# Exploring an antibody against a Streptomyces acyl carrier protein

Target, an acyl carrier protein from an unclassified Streptomyces: MDPIFSTVVTCLHKVLAREVPIEPETSIISDLGLDSLQMIELLLTVEDALQVELDFENMDMDCLESVDAFCRFVSTKG

Starting antibody Fv, with each chain numbered sequentially: VH: EVQLQESGPSLVKPSQTLSLTCSVTGDSVTSQFWSWIRKFPGNKLEYMGYIYQDGDTIYHPSLKSRISITRDTSKNQYYLQLNSVTTEDTATYYCASGTGDVWGAGTTVTVSS VL: DIVLTQSPATLSVTPGDSVSLSCRASQSVLKFFHWYQQKSHESPRLLIKYANLRASGIPSRFSGSGSGTDFTLSINSVETEDFGMYFCQQDIDGSSTFGGGTKLEIK

Folding the sequences together gives this model.
């Protein structure tokens, strides 16, 4: 849990190119102002860092409604 | 609550520059990416471009030679300039958050001689 | 540009009917696909983001499905406030395009 959260936060900061406060309840799709290119970069960066496959075409995007939800989703893929 | 409001002229002559302002309240203009969209007669919507948190912009390719989107962080506003307008630029212009969650009320601009 | 083709252009229904609106993209947009409603004299309102997620405050009678090139907006039991224009939008590559719209009107 904490290692996945830490990794996801690192990926988010890299994609945003700035260090903003990120909490478990932070919404990736609503709170951080990512466009589609940044969203795709985030997903690819997380796949690489955690060695998971997220299946962008079939992925349920509601897992991006919070960092915590995304971390739980990712944890089921490893 | 984030709110957006467009302001500017309602009538512009051909070949002039259209300049519009979007006033942002409830959030900093630097905390999100923002857009300009226009709606032509006949209900056709067109994204014109985006301005990002760092000030970088992306423009629709058909407008790239004559569009400029800028901002003033001290006024919490961002702007549209569209150069060399023609009657085909007559539209309702909207500012909106980049994710599309929040839209201004829109301002109708007529380009006519 | 990625072209979005909406069908039908006009859909005439009675309140209480269930309807589906279609949008097809000229190339895959994955799930970077959104639906908007626009009523007369109002600004567009985001209904569905990322193909199937309802935006904040949108009633559960609205749902979206699809991925890639074929997308559907479903309205279960249309209410009188639902009449108006519906637009699809894609934003996969940092630019954005809209469909031509579907007018939902009372029969």
């Amino acid at each position: 849990m904490d290692p996945i959260f830490s990794t996801v936060v690192t990926c988010l900061h890299k994609v945003l190119a700035r260090e903003v406060p990120i909490e478990p309840e932070t919404s990736i799709i609503s709170d951080l102002g990512l466009d589609s290119l940044q969203m795709i970069e985030l997903l690819l960066t997380v796949e690489d860092a955690l060695q998971v496959e997220l299946d962008f075409e079939n992925m349920d995007m509601d897992c991006l409604e919070s960092v915590d939800a995304f971390c739980r989703f990712v944890s089921t893929k490893g | 609550e984030v709110q957006l409001q467009e302001s500017g002229p309602s009538l512009v002559k051909p070949s002039q520059t259209l300049s519009l302002t979007c006033s942002v309240t409830g959030d900093s203009v630097t905390s999100q990416f923002w857009s300009w969209i226009r709606k032509f007669p006949g209900n056709k919507l067109e994204y014109m471009g985006y301005i990002y948190q760092d000030g970088d912009t992306i423009y629709h390719p058909s407008l790239k030679s004559r569009i400029s989107i800028t901002r003033d962080t001290s006024k919490n506003q961002y702007y549209l300039q569209l150069n060399s307008v023609t009657t085909e630029d007559t539209a309702t212009y909207y500012c909106a958050s980049g994710t599309g969650d929040v839209w201004g009320a829109g301002t109708t601009v007529t380009v006519s001689s | 540009d990625i072209v979005l083709t909406q069908s039908p252009a006009t859909l005439s229904v009675t309140p209480g009917d269930s309807v589906s609106l279609s949008c097809r993209a000229s190339q895959s947009v994955l799930k970077f696909f959104h639906w908007y409603q626009q009523k007369s004299h109002e600004s567009p309102r985001l209904l569905i983001k990322y193909a199937n997620l309802r935006a904040s405050g949108i009633p559960s009678r609205f749902s979206g499905s699809g991925s890639g090139t074929d997308f559907t907006l479903s309205i279960n039991s249309v209410e009188t406030e639902d009449f108006g224009m519906y637009f699809c939008q894609q934003d996969i590559d940092g630019s954005s395009t809209f469909g031509g719209g579907t007018k939902l009107e009372i029969k």

All structures and binding outcomes here are computer predictions, not measurements.

## Step 1. Light D93N

Light D93, in CDR-L3, only grazes target S36 and L37. Is the antibody predicted to bind better with D93N?

No, about the same, so the starting design remains the incumbent, the best so far. Asparagine grazes the same residues, while light L30 adds a contact with target F56. Removing the charge without changing the shape seems to matter little here.

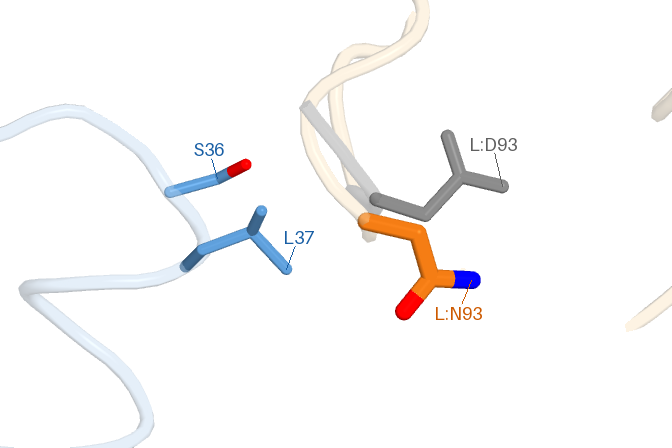
Light D93N beside target S36 and L37, with the old side chain gray, the new one orange and target residues blue. The close-ups each come from a single predicted structure, whose polar contacts are dashed; a bond that most other predictions lack is treated as absent in the text.

## Step 2. Heavy F33N and light I92T

Heavy F33, in CDR-H1, lies against target G33, L34 and D35, and the backbone of light I92 hydrogen-bonds to target S36. What would you expect from F33N with I92T?

Expect weaker binding, so the pair is dropped. N33 hydrogen-bonds to target D35 and Q38, and heavy Y50 also bonds to D35, but light T92 and G94 both lose their backbone bonds to S36. The new polar contacts may not repay the lost ring and backbone bonds, though neither mutation can be blamed alone.

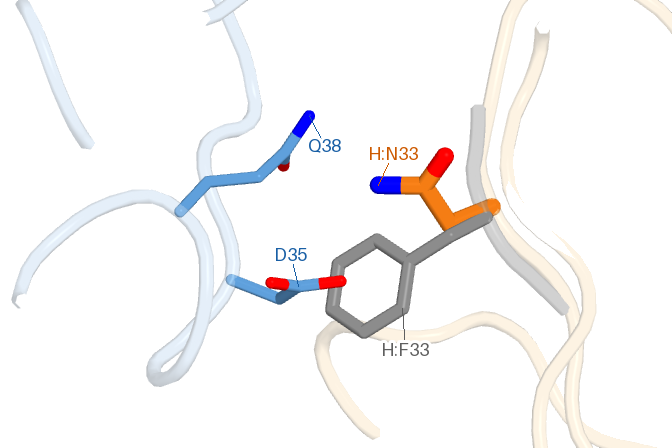
Heavy F33N near target D35 and Q38, with the old binder laid onto the new pose.

## Step 3. Light F32L

Light F32, in CDR-L1, nestles against target S36, M39 and I40. Is the F32L variant a tighter or a looser binder than the incumbent?

Looser, the prediction says, and F32 stays. Leucine keeps S36 and I40 but no longer reaches M39. Light D91 and G94 lose their backbone bonds to S36, although D91 bonds to it another way. The ring probably fills this largely hydrophobic patch better than leucine can.

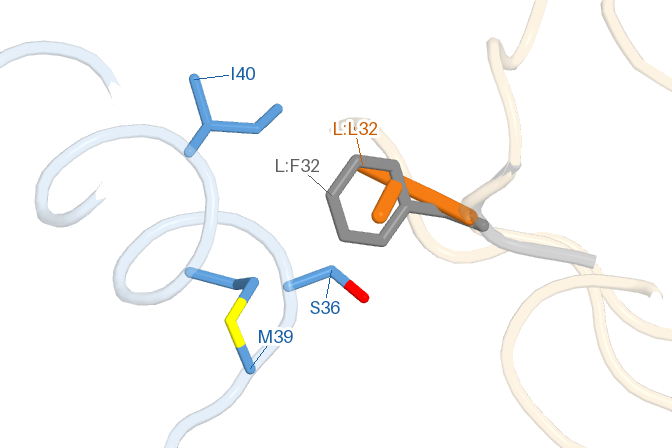
Light F32L with target S36, M39 and I40.

## Step 4. Light F32Y

Tyrosine adds a hydroxyl to the same ring that rests on target S36, M39 and I40. Does light F32Y raise, lower or preserve predicted binding?

It lowers it sharply and is discarded. The variant has no reliable docked arrangement, so its contacts cannot be read. Plausibly, the snug, greasy site offers the hydroxyl neither room nor a partner.

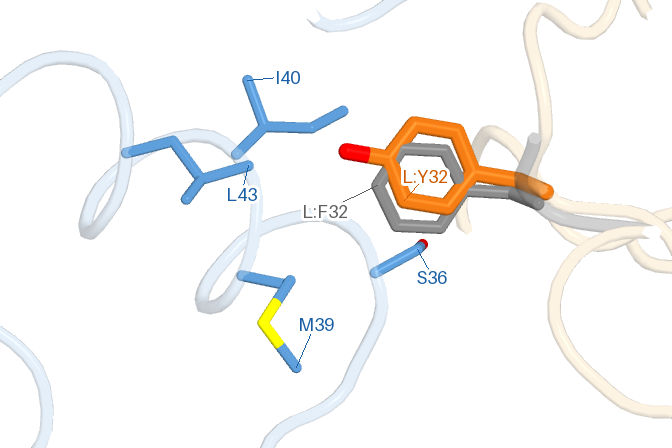
Light F32Y laid onto the earlier design's pose, near target S36, M39, I40 and L43.

## Step 5. Light L30E and D91L

Light L30 leans on target E57, and light D91 bonds to target S36 through its backbone. After L30E and D91L, does the antibody bind more or less avidly?

Less avidly in the model, so the incumbent stands. Both contacts survive, and heavy Y50 and Y52 even gain contacts with target D35 and Q38, respectively. Placing a glutamate against E57 may cause repulsion, but the loss of aspartate at 91 could also be responsible.

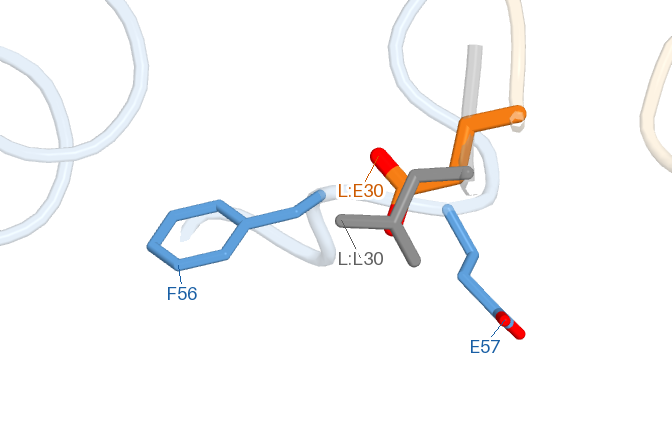
Light L30E beside target F56 and E57.

## Step 6. Heavy S31I and light K31S

Heavy S31 brushes target R18. Light K31 hydrogen-bonds to the backbone of target M59 and lies along M61. Does the antibody bind better with S31I and K31S?

No, predicted binding is about the same, and neither is kept. Heavy I31 makes no lasting contact, and light S31 loses the hydrogen bond and only skims M61. The lysine's contacts appear dispensable, unless the two mutations offset each other.

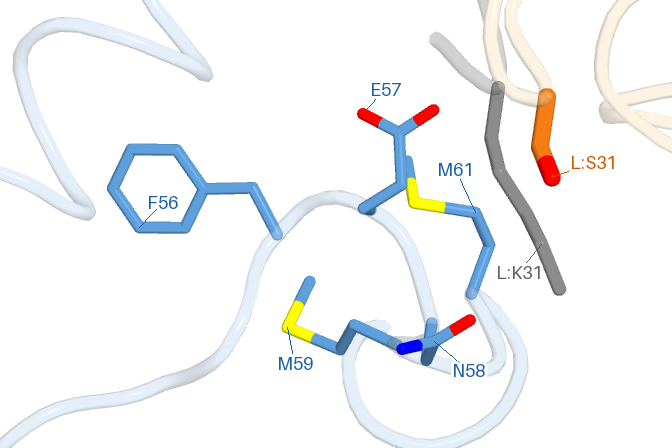
Light K31S near target F56, E57, N58, M59 and M61.

## Step 7. Heavy F33L and light G94S

Heavy F33 covers target G33, L34 and D35, while light G94 makes a backbone bond to target S36. What would you expect from F33L with G94S?

Expect roughly unchanged binding, which leaves the incumbent in place. L33 touches only D35, and S94 has no persistent contact. Light D91 gains a further hydrogen bond to S36, which may compensate. Neither the ring nor the G94 bond looks essential in this combination.

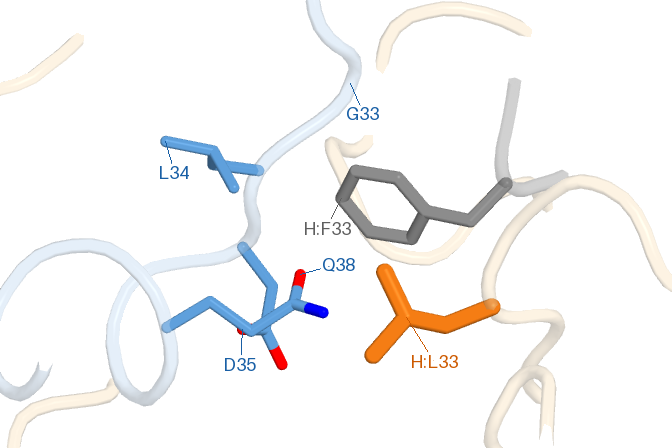
Heavy F33L with target G33, L34, D35 and Q38.

## Step 8. Light I92P

Light I92 holds target S36 by a backbone hydrogen bond. Relative to the incumbent, is I92P tighter or looser?

It is predicted to be looser and is set aside. The bond disappears, and P92 makes only glancing contact with target S36, L37 and I40. Proline restricts the backbone and has no amide hydrogen, either of which could break the bond. Threonine also lost it in step 2, suggesting that this side chain helps position the loop.

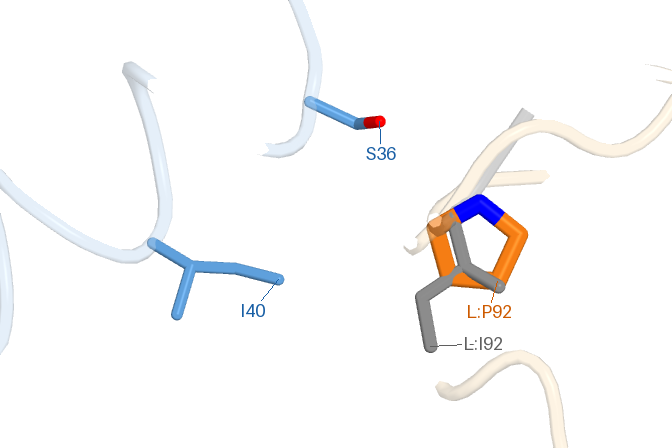
Light I92P near target S36 and I40.

## Step 9. Heavy T99P and light D93Y

Heavy T99, in CDR-H3, has faint contact with target L34, as light D93 does with target S36 and L37. Do T99P and D93Y raise, lower or preserve binding?

They raise it in the prediction, and both enter the new incumbent. P99 has no steady contact and Y93 still only grazes S36 and L37, so their own contacts do not explain the gain. Elsewhere, heavy Y50 now touches and hydrogen-bonds to target D35, light Y50 reaches target M39, and light K49 loses its bond to target S30. The loops may settle into a better fit, but the credit cannot be divided.

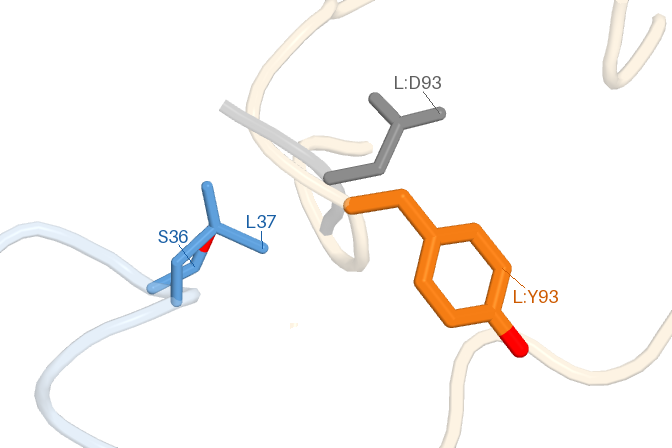
Light D93Y beside target S36 and L37.

## Step 10. Heavy Y50F and light L53F

Heavy Y50 touches and hydrogen-bonds to target D35. Light L53, in CDR-L2, rests on target M61 and D62. After Y50F and L53F, is binding more or less avid?

Less avid, the model suggests, and both are dropped. Heavy F50 still touches D35 but lacks the hydroxyl to bond with it. Light F53 extends its reach to target I29 and E65, while light Y50 loses target M39. Either the missing hydroxyl or the extra bulk could account for the decline.

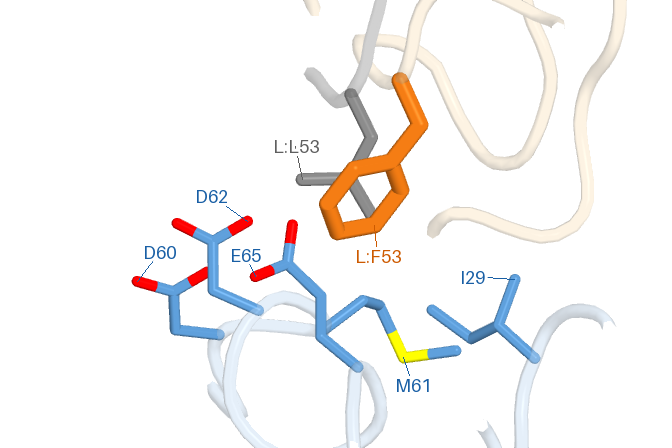
Light L53F among target I29, D60, M61, D62 and E65.

## Step 11. Light L30K and Y93M

Light L30 sits against target E57, and light Y93 skims target S36 and L37. Does the antibody bind better with L30K and Y93M?

No, it is predicted to bind far worse, and the incumbent holds. Yet K30 forms a salt bridge with E57, M93 makes a backbone bond to S36 and presses against L37, and heavy Y52 and Q53 reach target Q38. These contacts do not explain the loss, and either mutation could be its source.

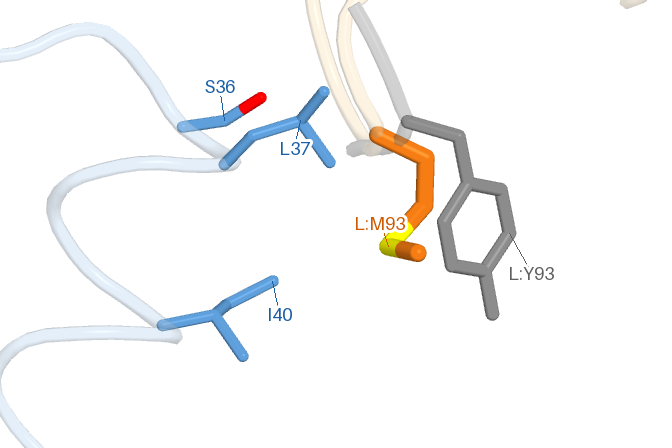
Light Y93M with target S36, L37 and I40.

## Step 12. Light F32Y

The incumbent now carries heavy P99 and light Y93, and light F32 still meets target S36, M39 and I40. What would you expect from F32Y in this setting?

Expect much weaker binding, so F32 stays. Once more the model finds no trustworthy placement. The same result in two backgrounds strengthens the inference that this site cannot accommodate the hydroxyl.

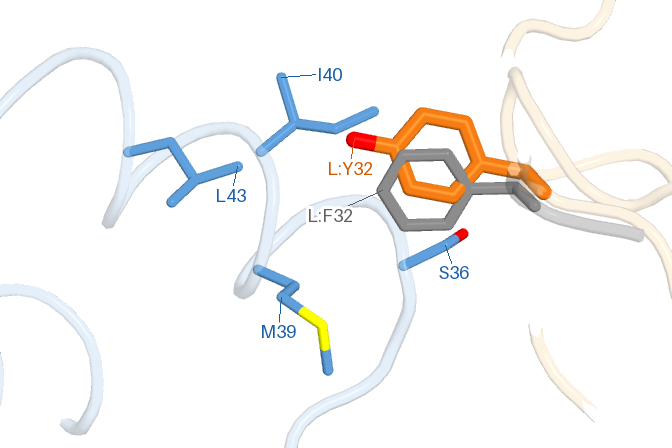
Light F32Y laid onto the earlier design's pose, beside target S36, M39, I40 and L43.

## Step 13. Heavy Y52R

Heavy Y52, in CDR-H2, lies against target D35 and hydrogen-bonds to it. Is Y52R a tighter or a looser binder than the incumbent?

Tighter, by prediction, and it becomes the incumbent. Arginine forms a salt bridge with D35 and contacts target Q38. Heavy Q53 shifts its hydrogen bond from the backbone of target G33 to that of L32, and heavy F33 loses touch with G33. A positive partner probably suits the D35 carboxylate better than a neutral hydroxyl does.

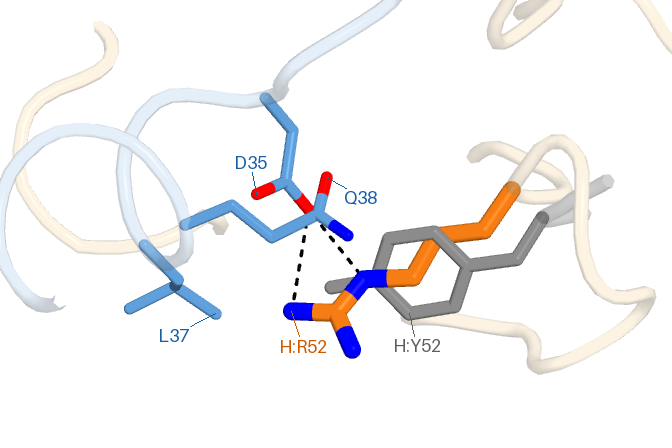
Heavy Y52R with target D35, L37 and Q38.

## Step 14. Heavy Q53W

Heavy Q53 bonds to the backbone of target L32 and rests on G33. Does Q53W raise, lower or preserve binding?

It roughly preserves predicted binding and is not adopted. Tryptophan gives up both contacts and lies against target R18 instead. Aromatic rings pair well with arginine, so this may be an even trade.

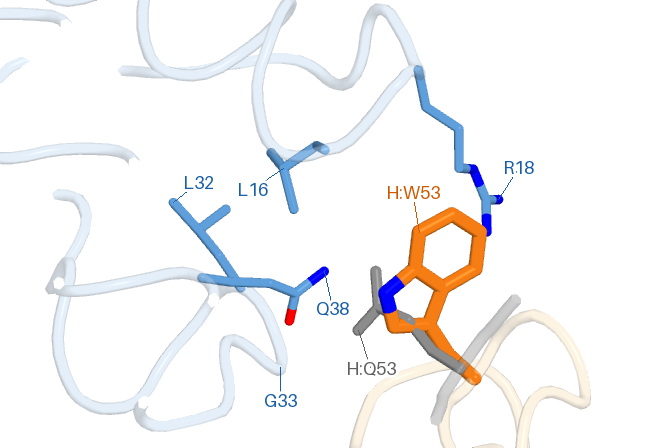
Heavy Q53W near target L16, R18, L32, G33 and Q38.

## Step 15. Heavy F33V and light Y93V

Heavy F33 now contacts target L34 and D35, while light Y93 lightly brushes target S36 and L37. After F33V and Y93V, does the antibody bind more or less avidly?

Less avidly, as modelled, so both rings stay. V33 touches only D35, and V93 grazes the same residues as before. Leucine at heavy 33 also lost L34 in step 7 with no net cost, so that contact is a doubtful explanation. Valine may be too short there, or Y93 may matter more than its contacts suggest.

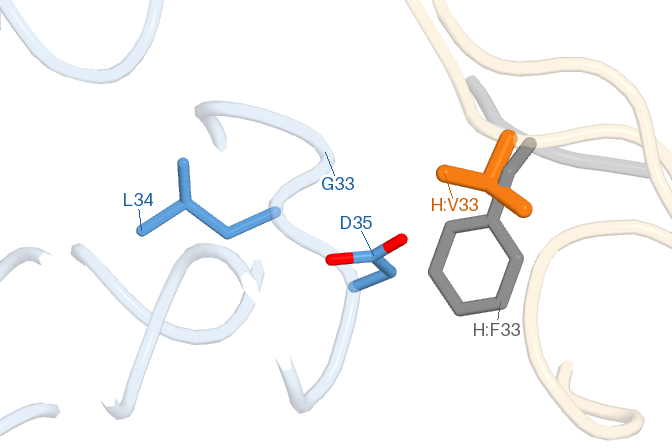
Heavy F33V with target G33, L34 and D35.

## Step 16. Light L53K

Light L53 lies against target M61 and D62. Does the antibody bind better with L53K?

No, the prediction is worse, and L53 stays. Lysine forms a salt bridge with D62 but loses M61, and light Y50 loses target M39. The charge pair probably cannot replace the hydrophobic contact with these methionines.

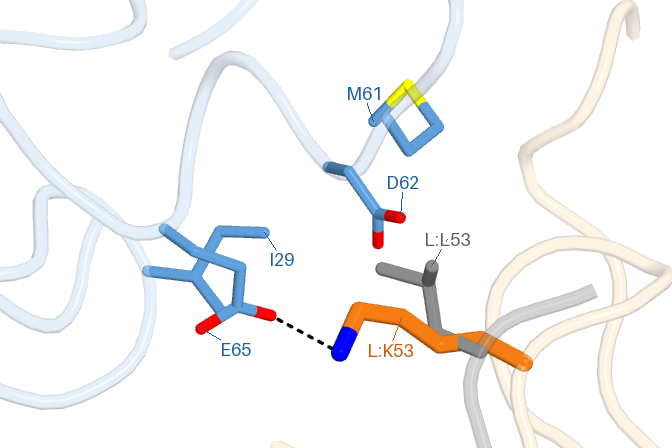
Light L53K near target I29, M61, D62 and E65.

## What does this target want from a binder?

The best design comes from step 13 and carries heavy Y52R, heavy T99P and light D93Y. It is predicted to bind far better than the start, with a confidently modelled interface.

Its sequence: VH: EVQLQESGPSLVKPSQTLSLTCSVTGDSVTSQFWSWIRKFPGNKLEYMGYIRQDGDTIYHPSLKSRISITRDTSKNQYYLQLNSVTTEDTATYYCASGPGDVWGAGTTVTVSS VL: DIVLTQSPATLSVTPGDSVSLSCRASQSVLKFFHWYQQKSHESPRLLIKYANLRASGIPSRFSGSGSGTDFTLSINSVETEDFGMYFCQQDIYGSSTFGGGTKLEIK

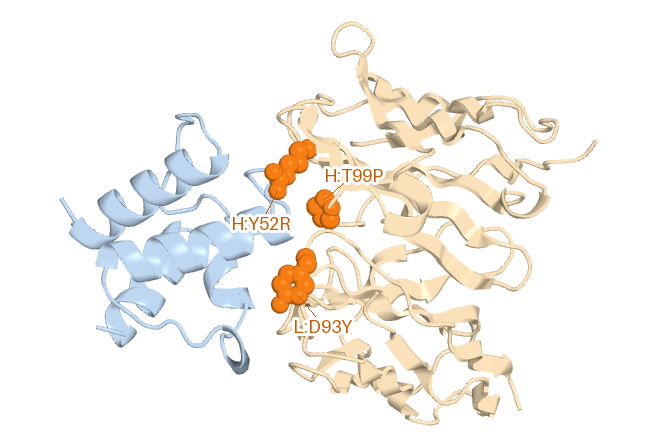
The final complex, with the target pale blue, the binder pale orange and side chains that differ from the start as orange spheres.

The predictions favor surrounding target D35 with arginine at heavy 52, a tyrosine hydroxyl at heavy 50 and a sizeable hydrophobic residue at heavy 33. Against target M39 and I40 they favor phenylalanine at light 32, and against M61, leucine at light 53 alongside light Y50. Target S36 is held by the backbone of light 91, 92 and 94, with I92 worth preserving. Heavy P99 and light Y93 are favored as a pair, while light 31 and heavy 53 appear more forgiving.

The predictions argue against tyrosine or leucine at light 32, proline at light 92 and lysine at light 53. Charged residues at light 30 also fare poorly, though they are tested only alongside other mutations. A nearby acidic residue is not reason enough to add a positive charge: the salt bridge to target D35 comes with a predicted gain, while those to E57 and D62 come with losses.